Changing a nanobody against the Streptomyces copper chaperone PCu(A)C

Target sequence: MGISDARIFLPYGDGRYTSVYFRIANSGDADDELTSVTSPEMEEAMLSTDRSNGQGAASMTMVGSATVPGGGTLAMSPYGLNVMVKTKTKTHWRPGDSVPFVLHFRHSGSRKSLAVVVRPGID

Starting nanobody (VHH) sequence: QVQLVESGGGLVQAGGSLRLSCAASGFTNRIIFGYWYRQAPGKEREWVAAISVEGGTTRYADSVKGRFTISRDNAKNTVYLQMNSLKPEDTAVYYCNVLVMIAPGMYPEYWGQGTQVTVSA

The predicted pose of the binder on its target:
């Protein structure tokens, strides 16, 4: 498993909730599953999917796992699969700061990643 | 404008049941998750349960699994917590919390004022 393009949005206002996104490349032959994401800086992390796709009301739902196809890539995005997180404390992050994460796979074990803090897109 | 009002708390003997309600008003249709938290005297507020407004997927803290059930009624814009097999350790102020999604990564949260649950031995 190769992890790239990891980014986390600055939390909105004084809140402790935000989303983090990863790009996951599976160079193996078999499918694998991302089952959870953890971080020493997070109280909670949840795999979620946004299915609003321009159809009106917000439609974020929780998911238990996400498939990473053998020989393929799973790319998370703001309007799709994401990891919703709650920080342990209010953050003082600036854009460009790094936040440590561990991605847990059903078959490949664990992989560390540093997510870069960026501003959330409003547009 | 936006308001969350909890109700259904009270005094109950161990082994008993209570149903908490959280009625949301002033919201449009941007609530994505509903939550219950609780805070016992002298302790930090702790998460109890969560529900996705769409799909109704639920999660629970280990200490309440099998005893508590979170649910929602989207027509009434209300989130519920059914609490069964109550223990003295469940004594706390219970808070409703919701997340709204303005845009990806922008999740303002709103809190109710809390409702007291007291479980006597």
């Amino acid at each position: 498993m190769g992890i790239s393009d990891a980014r986390i949005f600055l939390p909105y206002g004084d809140g402790r909730y935000t989303s983090v996104y990863f790009r996951i490349a599976n160079s193996g032959d078999a499918d694998d599953e991302l089952t959870s994401v953890t971080s020493p800086e997070m109280e909670e992390a949840m795999l979620s999917t946004d299915r609003s796709n321009g159809q009106g009301a917000a439609s974020m739902t929780m998911v238990g796992s996400a498939t990473v196809p053998g020989g393929g890539t799973l790319a998370m995005s703001p309007y799709g699969l994401n990891v919703m997180v709650k920080t342990k404390t209010k953050t003082h992050w600036r854009p460009g700061d790094s936040v440590p994460f561990v991605l847990h796979f059903r078959h490949s074990g664990s992989r560390k990643s540093l997510a870069v803090v960026v501003r959330p897109g409003i547009d | 404008q936006v308001q969350l009002v909890e109700s259904g708390g009270g005094l109950v003997q161990a082994g008993g049941s209570l149903r908490l309600s959280c009625a949301a008003s002033g919201f449009t249709n941007r609530i994505i998750f509903g939550y219950w938290y609780r805070q016992a005297p002298g302790k930090e507020r702790e998460w109890v349960a969560a529900i996705s407004v769409e799909g109704g997927t639920t999660r629970y803290a280990d200490s309440v699994k099998g005893r508590f059930t979170i649910s929602r009624d989207n027509a009434k814009n209300t989130v519920y917590l059914q609490m069964n097999s109550l223990k003295p350790e469940d004594t706390a102020v219970y808070y409703c919390n919701v997340l709204v999604m303005i845009a990806p990564g922008m999740y303002p949260e709103y809190w109710g004022q809390g409702t007291q649950v007291t479980v006597s031995a």

The site spans strands and loops of PCu(A)C bearing methionines (Met46, Met60, Met62, Met84), aromatic residues (Phe9, Tyr12, Tyr17, Tyr79) and polar residues such as Ser19 and Asp50. The binder meets it mainly through its CDR loops. Numbering is sequential along each chain. All structures and binding effects here come from computation rather than measurement.

1. Gly105 in the binder's CDR3 only grazes the target around Phe9, Ser19 and Tyr21. What does Gly105Ala do? Predicted binding is improved, and this variant becomes the working design. Alanine packs against target Phe9 and Ser19, suggesting that its methyl group fills a small gap.

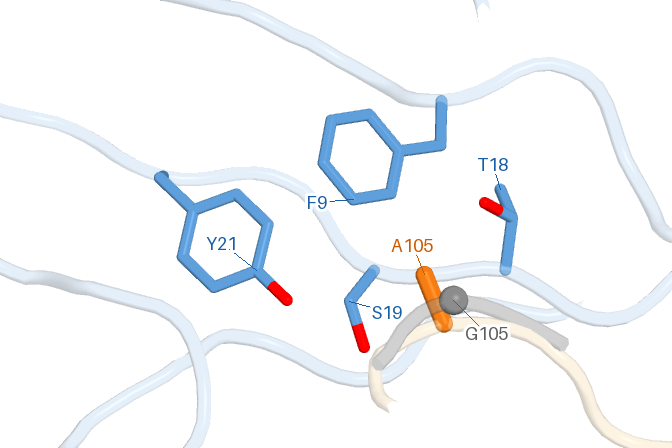
Gly105Ala, with the old residue gray, the new one orange, and target Phe9, Thr18, Ser19 and Tyr21 blue. These views use one predicted model apiece and draw its polar contacts as dashes; the description keeps to bonds found in a majority of the models.

2. CDR3's Tyr107 lies against target Tyr17, Thr18, Met60 and Met84 and hydrogen-bonds to Ser19. How does Tyr107Phe fare? Predicted affinity decreases sharply. The ring keeps its packing partners but loses the bond to Ser19, so the hydroxyl probably supplies an important polar anchor.

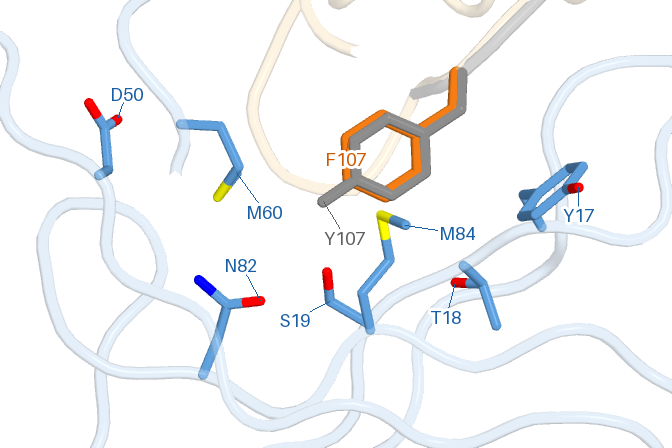
Tyr107Phe among target Tyr17, Ser19, Met60 and Met84.

3. Arg30 in CDR1 rests on target Ala58. What follows from Arg30Gln? Predicted binding is essentially unchanged, and the working design keeps arginine. Glutamine finds no lasting partner, which suggests that the original contact contributes little or is offset by small adjustments elsewhere.

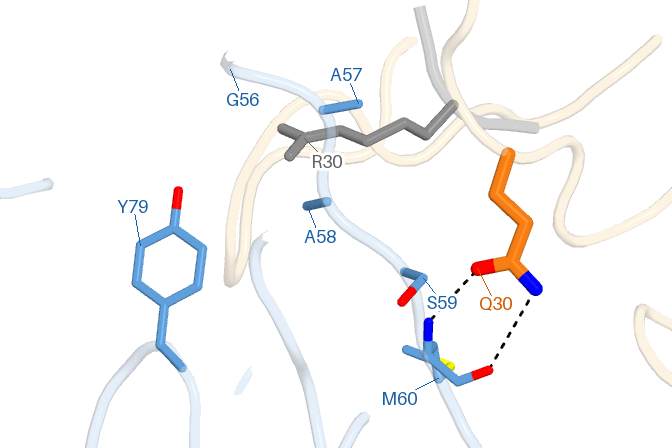
Arg30Gln beside target Gly56, Ala57 and Ala58.

4. CDR3's Pro108 sits against target Tyr12. What is the effect of Pro108Tyr? The variant underperforms in silico. Tyrosine still meets Tyr12, but binder Arg59 loses its salt bridge to target Glu44. Proline may hold the loop in a shape that suits the wider interface.

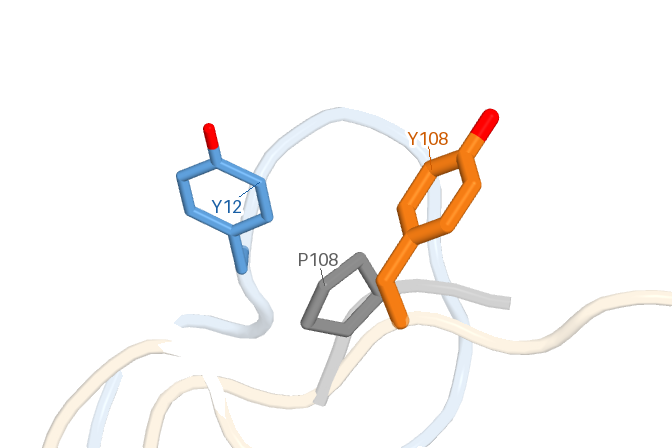
Pro108Tyr next to target Tyr12.

5. Binder Ser52 (CDR2) and Glu109 (CDR3) lightly touch target Met62 and Tyr17, respectively, while binder Ala105 and Tyr107 both engage target Ser19 and its neighbors. What happens with Ser52Leu, Ala105Arg, Tyr107Leu and Glu109Asp together? Predicted binding is greatly reduced. No reliable bound arrangement emerges. Crowding at 105 and loss of the Tyr107 hydroxyl are plausible causes, but the changes cannot be separated.

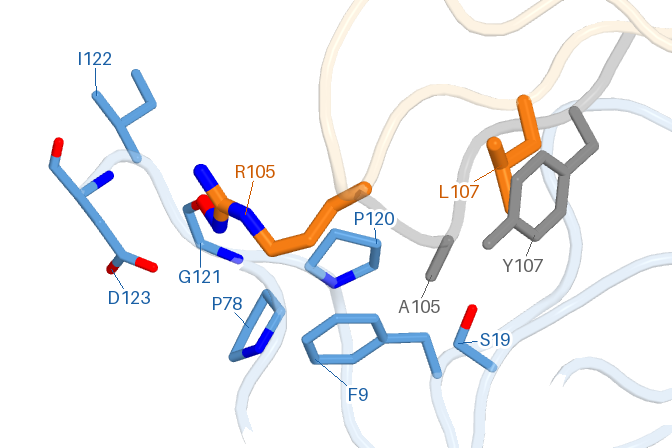
Ala105Arg and Tyr107Leu with target Phe9, Ser19, Pro78 and Pro120.

6. Given binder Glu109's faint contact with target Tyr17, what does Glu109Pro do alone? It is predicted to be strongly deleterious. The binder cannot be placed with confidence, so contacts offer no explanation. Proline restricts the backbone and removes an amide hydrogen, which may distort CDR3.

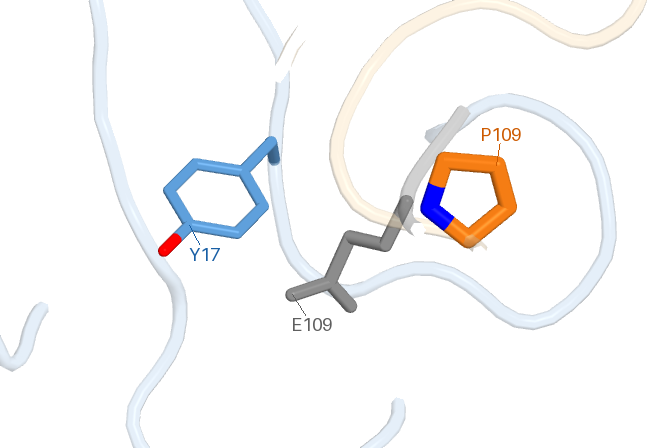
Glu109Pro laid onto the earlier design's pose, near target Tyr17.

7. Pro104 in CDR3 nestles against target Pro78 and Tyr79. How does Pro104Met compare? It underperforms badly in silico. Methionine reaches target Phe9 and keeps Pro78 but gives up Tyr79. A flexible chain probably replaces neither the fit of proline's ring nor its backbone constraint.

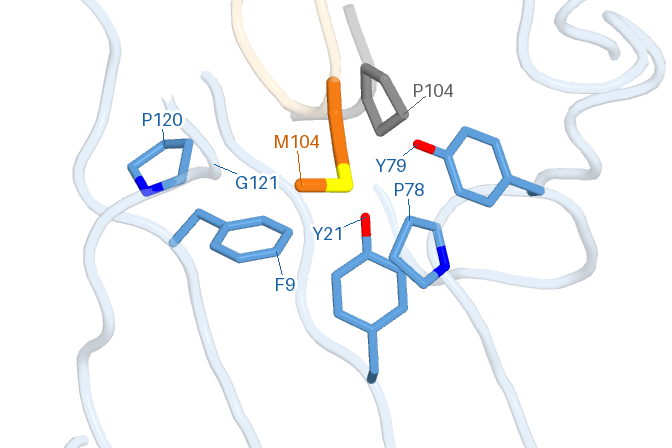
Pro104Met near target Phe9, Pro78 and Tyr79.

8. CDR3's Met101 touches target Asp50 and Ala58. What comes of Met101Arg? Predicted affinity increases, and the change joins the working design. Arginine forms a salt bridge with Asp50 and packs against target Ser52, Ala58 and Met60. The likely gain is a complementary charge on a chain still long enough to pack.

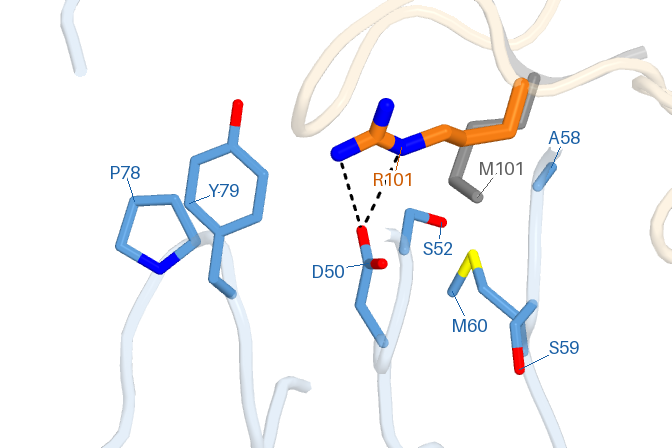
Met101Arg with target Asp50, Ser52, Ala58 and Met60.

9. Binder Ala105 contacts target Phe9 and Ser19. What does Ala105Glu bring? Predicted binding is much reduced. Glutamate meets target Phe9 and Pro120 and makes a backbone hydrogen bond with Tyr12, but leaves Ser19. Fitting a large, charged group into this small space probably costs more than those contacts return.

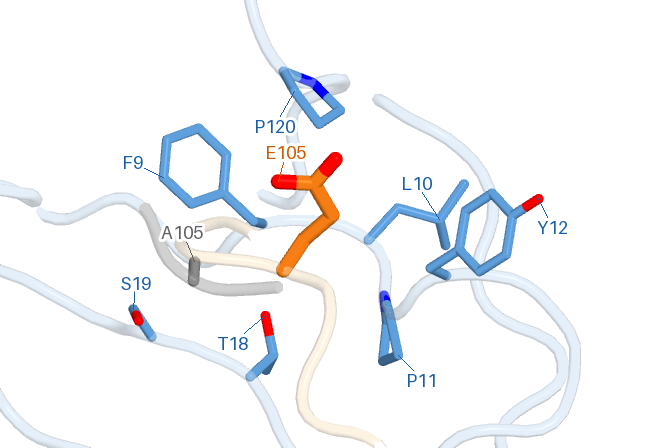
Ala105Glu among target Phe9, Tyr12, Ser19 and Pro120.

10. Binder Pro104 still rests on target Pro78 and Tyr79. Is Pro104Phe expected to help or hurt? It is expected to hurt. The ring touches target Phe9, Ser19, Tyr21 and Pro78 but not Tyr79, and binder Ala105 loses its contact with Ser19. As with methionine, new packing seems not to compensate for losing proline.

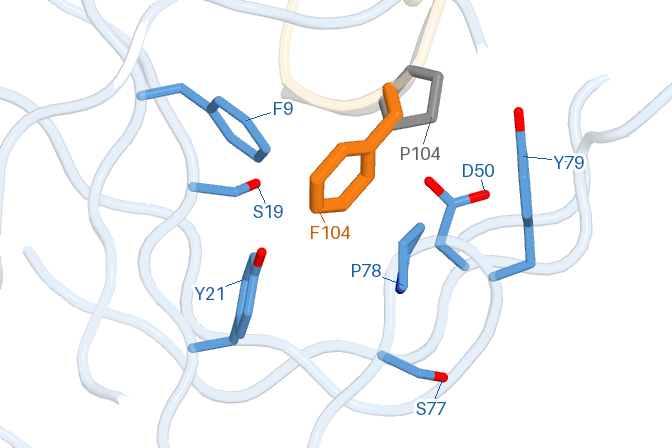
Pro104Phe beside target Phe9, Ser19, Tyr21, Pro78 and Tyr79.

11. In CDR1, Asn29 and Arg30 now hydrogen-bond to the target backbone at Ala58 and Gly56; in CDR3, Leu99 and Ile102 touch target Tyr17 and Tyr12. How do Asn29His, Arg30Lys, Leu99Ile and Ile102Leu fare together? Predicted affinity decreases steeply. The CDR3 residues keep their tyrosine partners, while both CDR1 bonds vanish. A loosened CDR1 may be responsible, though no change is isolated.

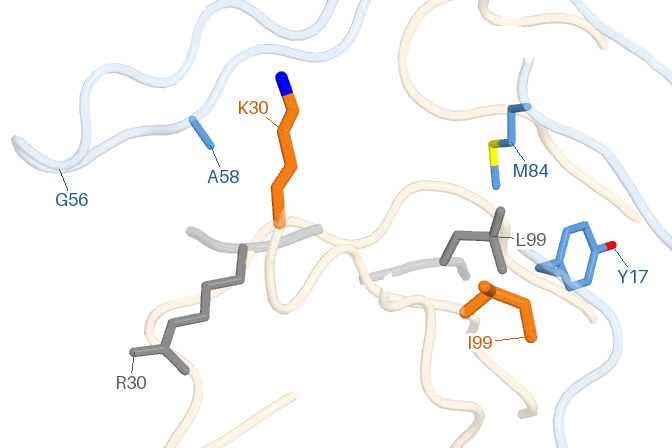
Leu99Ile and Arg30Lys with target Tyr17, Gly56, Ala58 and Met84.

12. Binder Ser52 only brushes target Met62. What results from Ser52Gly? The change is predicted to be deleterious. Glycine makes no stable contact, and hydrogen bonds from other binder residues to target Ala58 and Ser59 disappear. Added flexibility in CDR2 may unsettle its surroundings.

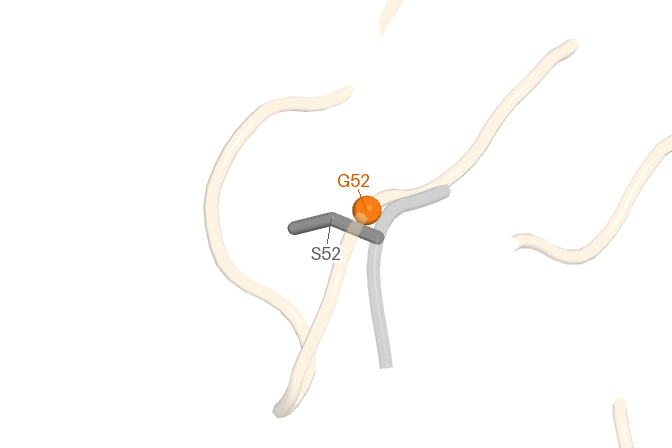
Ser52Gly, with the old binder laid onto the new pose and no target residue near enough to draw.

13. In CDR2, Ser52 grazes target Met62, Thr57 packs against it, and Glu54 hydrogen-bonds to target Ser59 and touches Thr61; CDR3's Ala105 meets target Phe9 and Ser19. What do Ser52Asp, Glu54Ala, Thr57Asn and Ala105Gly do together? The variant outperforms the working design in silico and replaces it. Asp52 packs against target Thr61 and Met62 and hydrogen-bonds to the latter's backbone. Ala54 touches Ser59, Asn57 keeps Met62, and Gly105 makes only glancing contact. Since alanine earlier beat glycine at 105, the CDR2 changes probably supply the gain, though their separate shares are unknown.

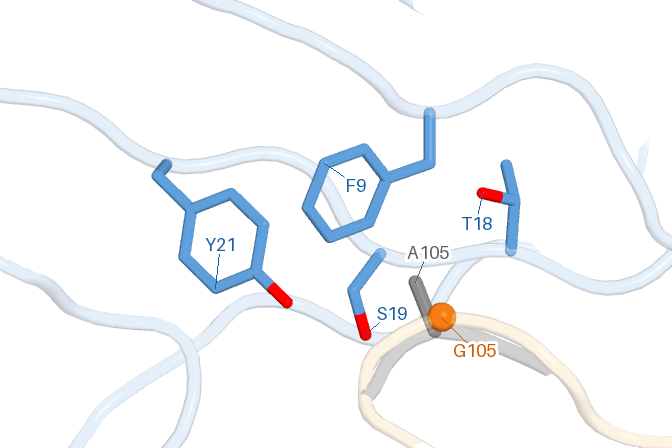
Ala105Gly near target Phe9, Thr18, Ser19 and Tyr21.

14. Binder Tyr35 (CDR1) skims target Tyr17, Arg101 pairs with target Asp50, Gly105 lies near target Phe9, and Met106 (CDR3) touches target Tyr12 and Pro120. What follows from Tyr35Val, Arg101Glu, Gly105Lys and Met106Arg? Predicted binding is severely reduced. Glu101 faces the like charge of Asp50, although Lys105 now forms a salt bridge there. Arg106 loses Pro120, and Val35 remains marginal. Repulsion and bulk at 105 are likely, but unseparated, causes.

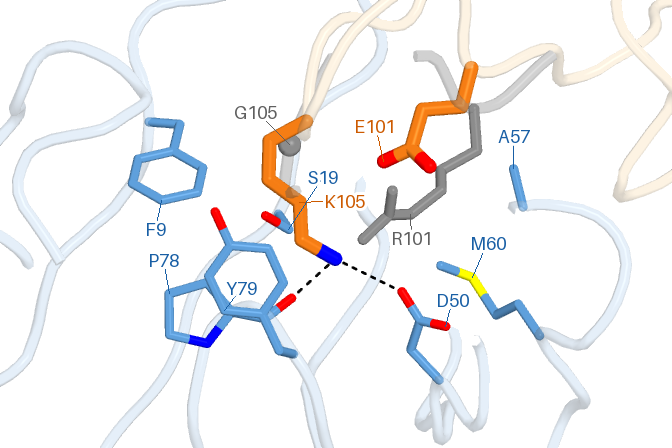
Gly105Lys and Arg101Glu with target Phe9, Asp50, Pro78 and Tyr79.

15. Ala50 in CDR2 scarcely reaches target Met62. How does Ala50Phe perform? Predicted affinity decreases. The new ring packs against target Met46 and Met62, but binder Phe33 loses Met62 and binder Asp52 loses target Thr61. The added bulk appears to displace existing contacts.

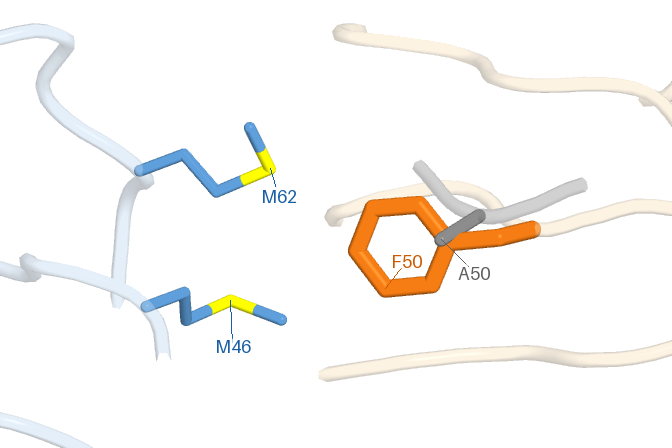
Ala50Phe beside target Met46 and Met62.

16. CDR1's Phe33 sits among the target methionines, binder Leu99 touches target Tyr17 and Met84, and Ile31 (CDR1) and Gly55 (CDR2) graze target Ala58 and Thr61. What is the effect of Ile31Thr, Phe33Tyr, Gly55Asn and Leu99Pro? The set is expected to hurt greatly. Tyr33 and Asn55 hydrogen-bond to the target's Met62 backbone, and Tyr33 also to target Ser48, but its ring leaves Met60. Thr31 has no stable partner, while Pro99 keeps leucine's. Backbone strain or polarity among the methionines might contribute; neither is tested alone.

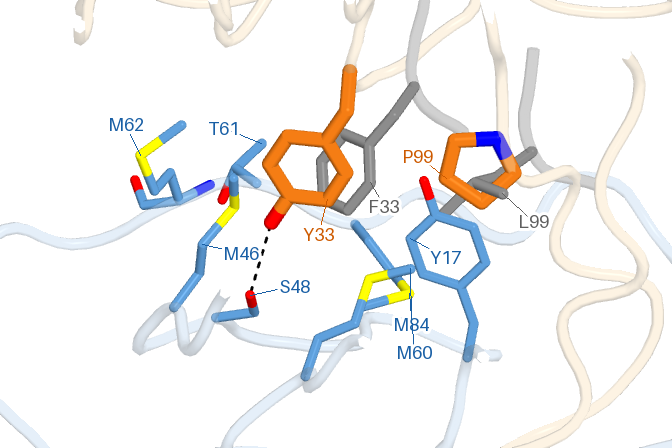
Phe33Tyr and Leu99Pro with target Tyr17, Met46, Ser48, Met60, Met62 and Met84.

17. With binder Leu99 against target Tyr17 and Met84, what does Leu99Tyr do? Predicted binding is sharply reduced. Tyrosine retains only Tyr17, the binder shifts, and CDR1 loses its hydrogen bonds to target Gly56 and Ala58. The ring is probably too large for the original fit.

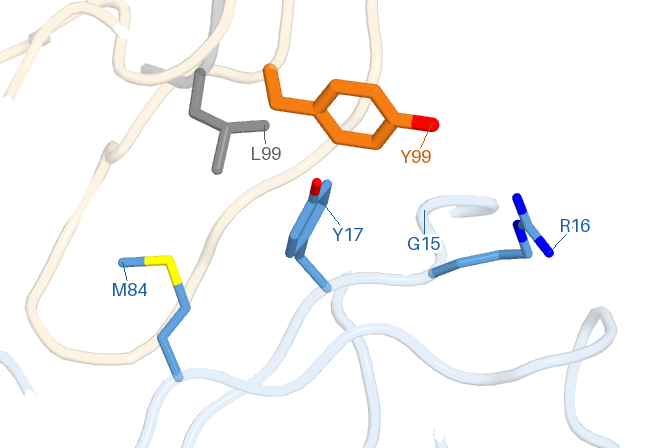
Leu99Tyr near target Gly15, Arg16, Tyr17 and Met84.

The best design is variant 13, which differs from the start by Ser52Asp, Glu54Ala, Thr57Asn and Met101Arg. Its predicted binding is greatly improved over the start, and its interface is modelled with confidence.

Final sequence: QVQLVESGGGLVQAGGSLRLSCAASGFTNRIIFGYWYRQAPGKEREWVAAIDVAGGNTRYADSVKGRFTISRDNAKNTVYLQMNSLKPEDTAVYYCNVLVRIAPGMYPEYWGQGTQVTVSA

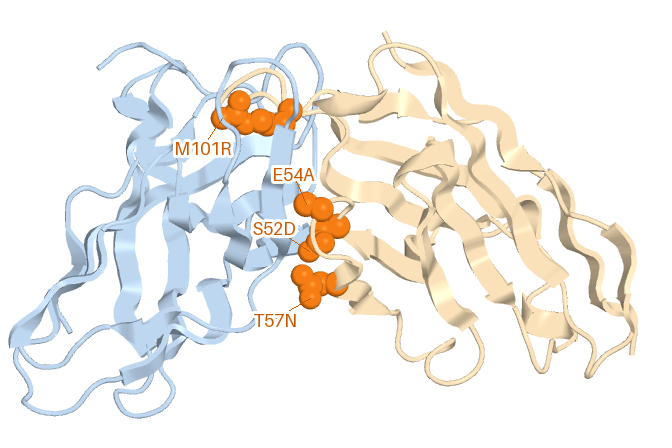
The final complex, with the target pale blue, the binder pale orange and side chains that differ from the start as orange spheres.

The predictions favor a binder that combines hydrophobic packing with well-placed polar groups. In CDR3, they favor arginine at 101 facing target Asp50, tyrosine at 107 bonding to target Ser19, prolines at 104 and 108 against target Tyr79 and Tyr12, and leucine at 99. Position 105 is best kept small, with alanine ahead of glycine when compared alone. Binder Phe33 covers the target's methionines, while Asn29 and Arg30 hold the target backbone nearby. In CDR2, Asp52, Ala54 and Asn57 are favored as a group.

The predictions disfavor large or charged residues at binder position 105, aromatic bulk at 50 or 99, glycine at 52 and proline at 109. New contacts tend not to raise predicted affinity when they displace existing ones.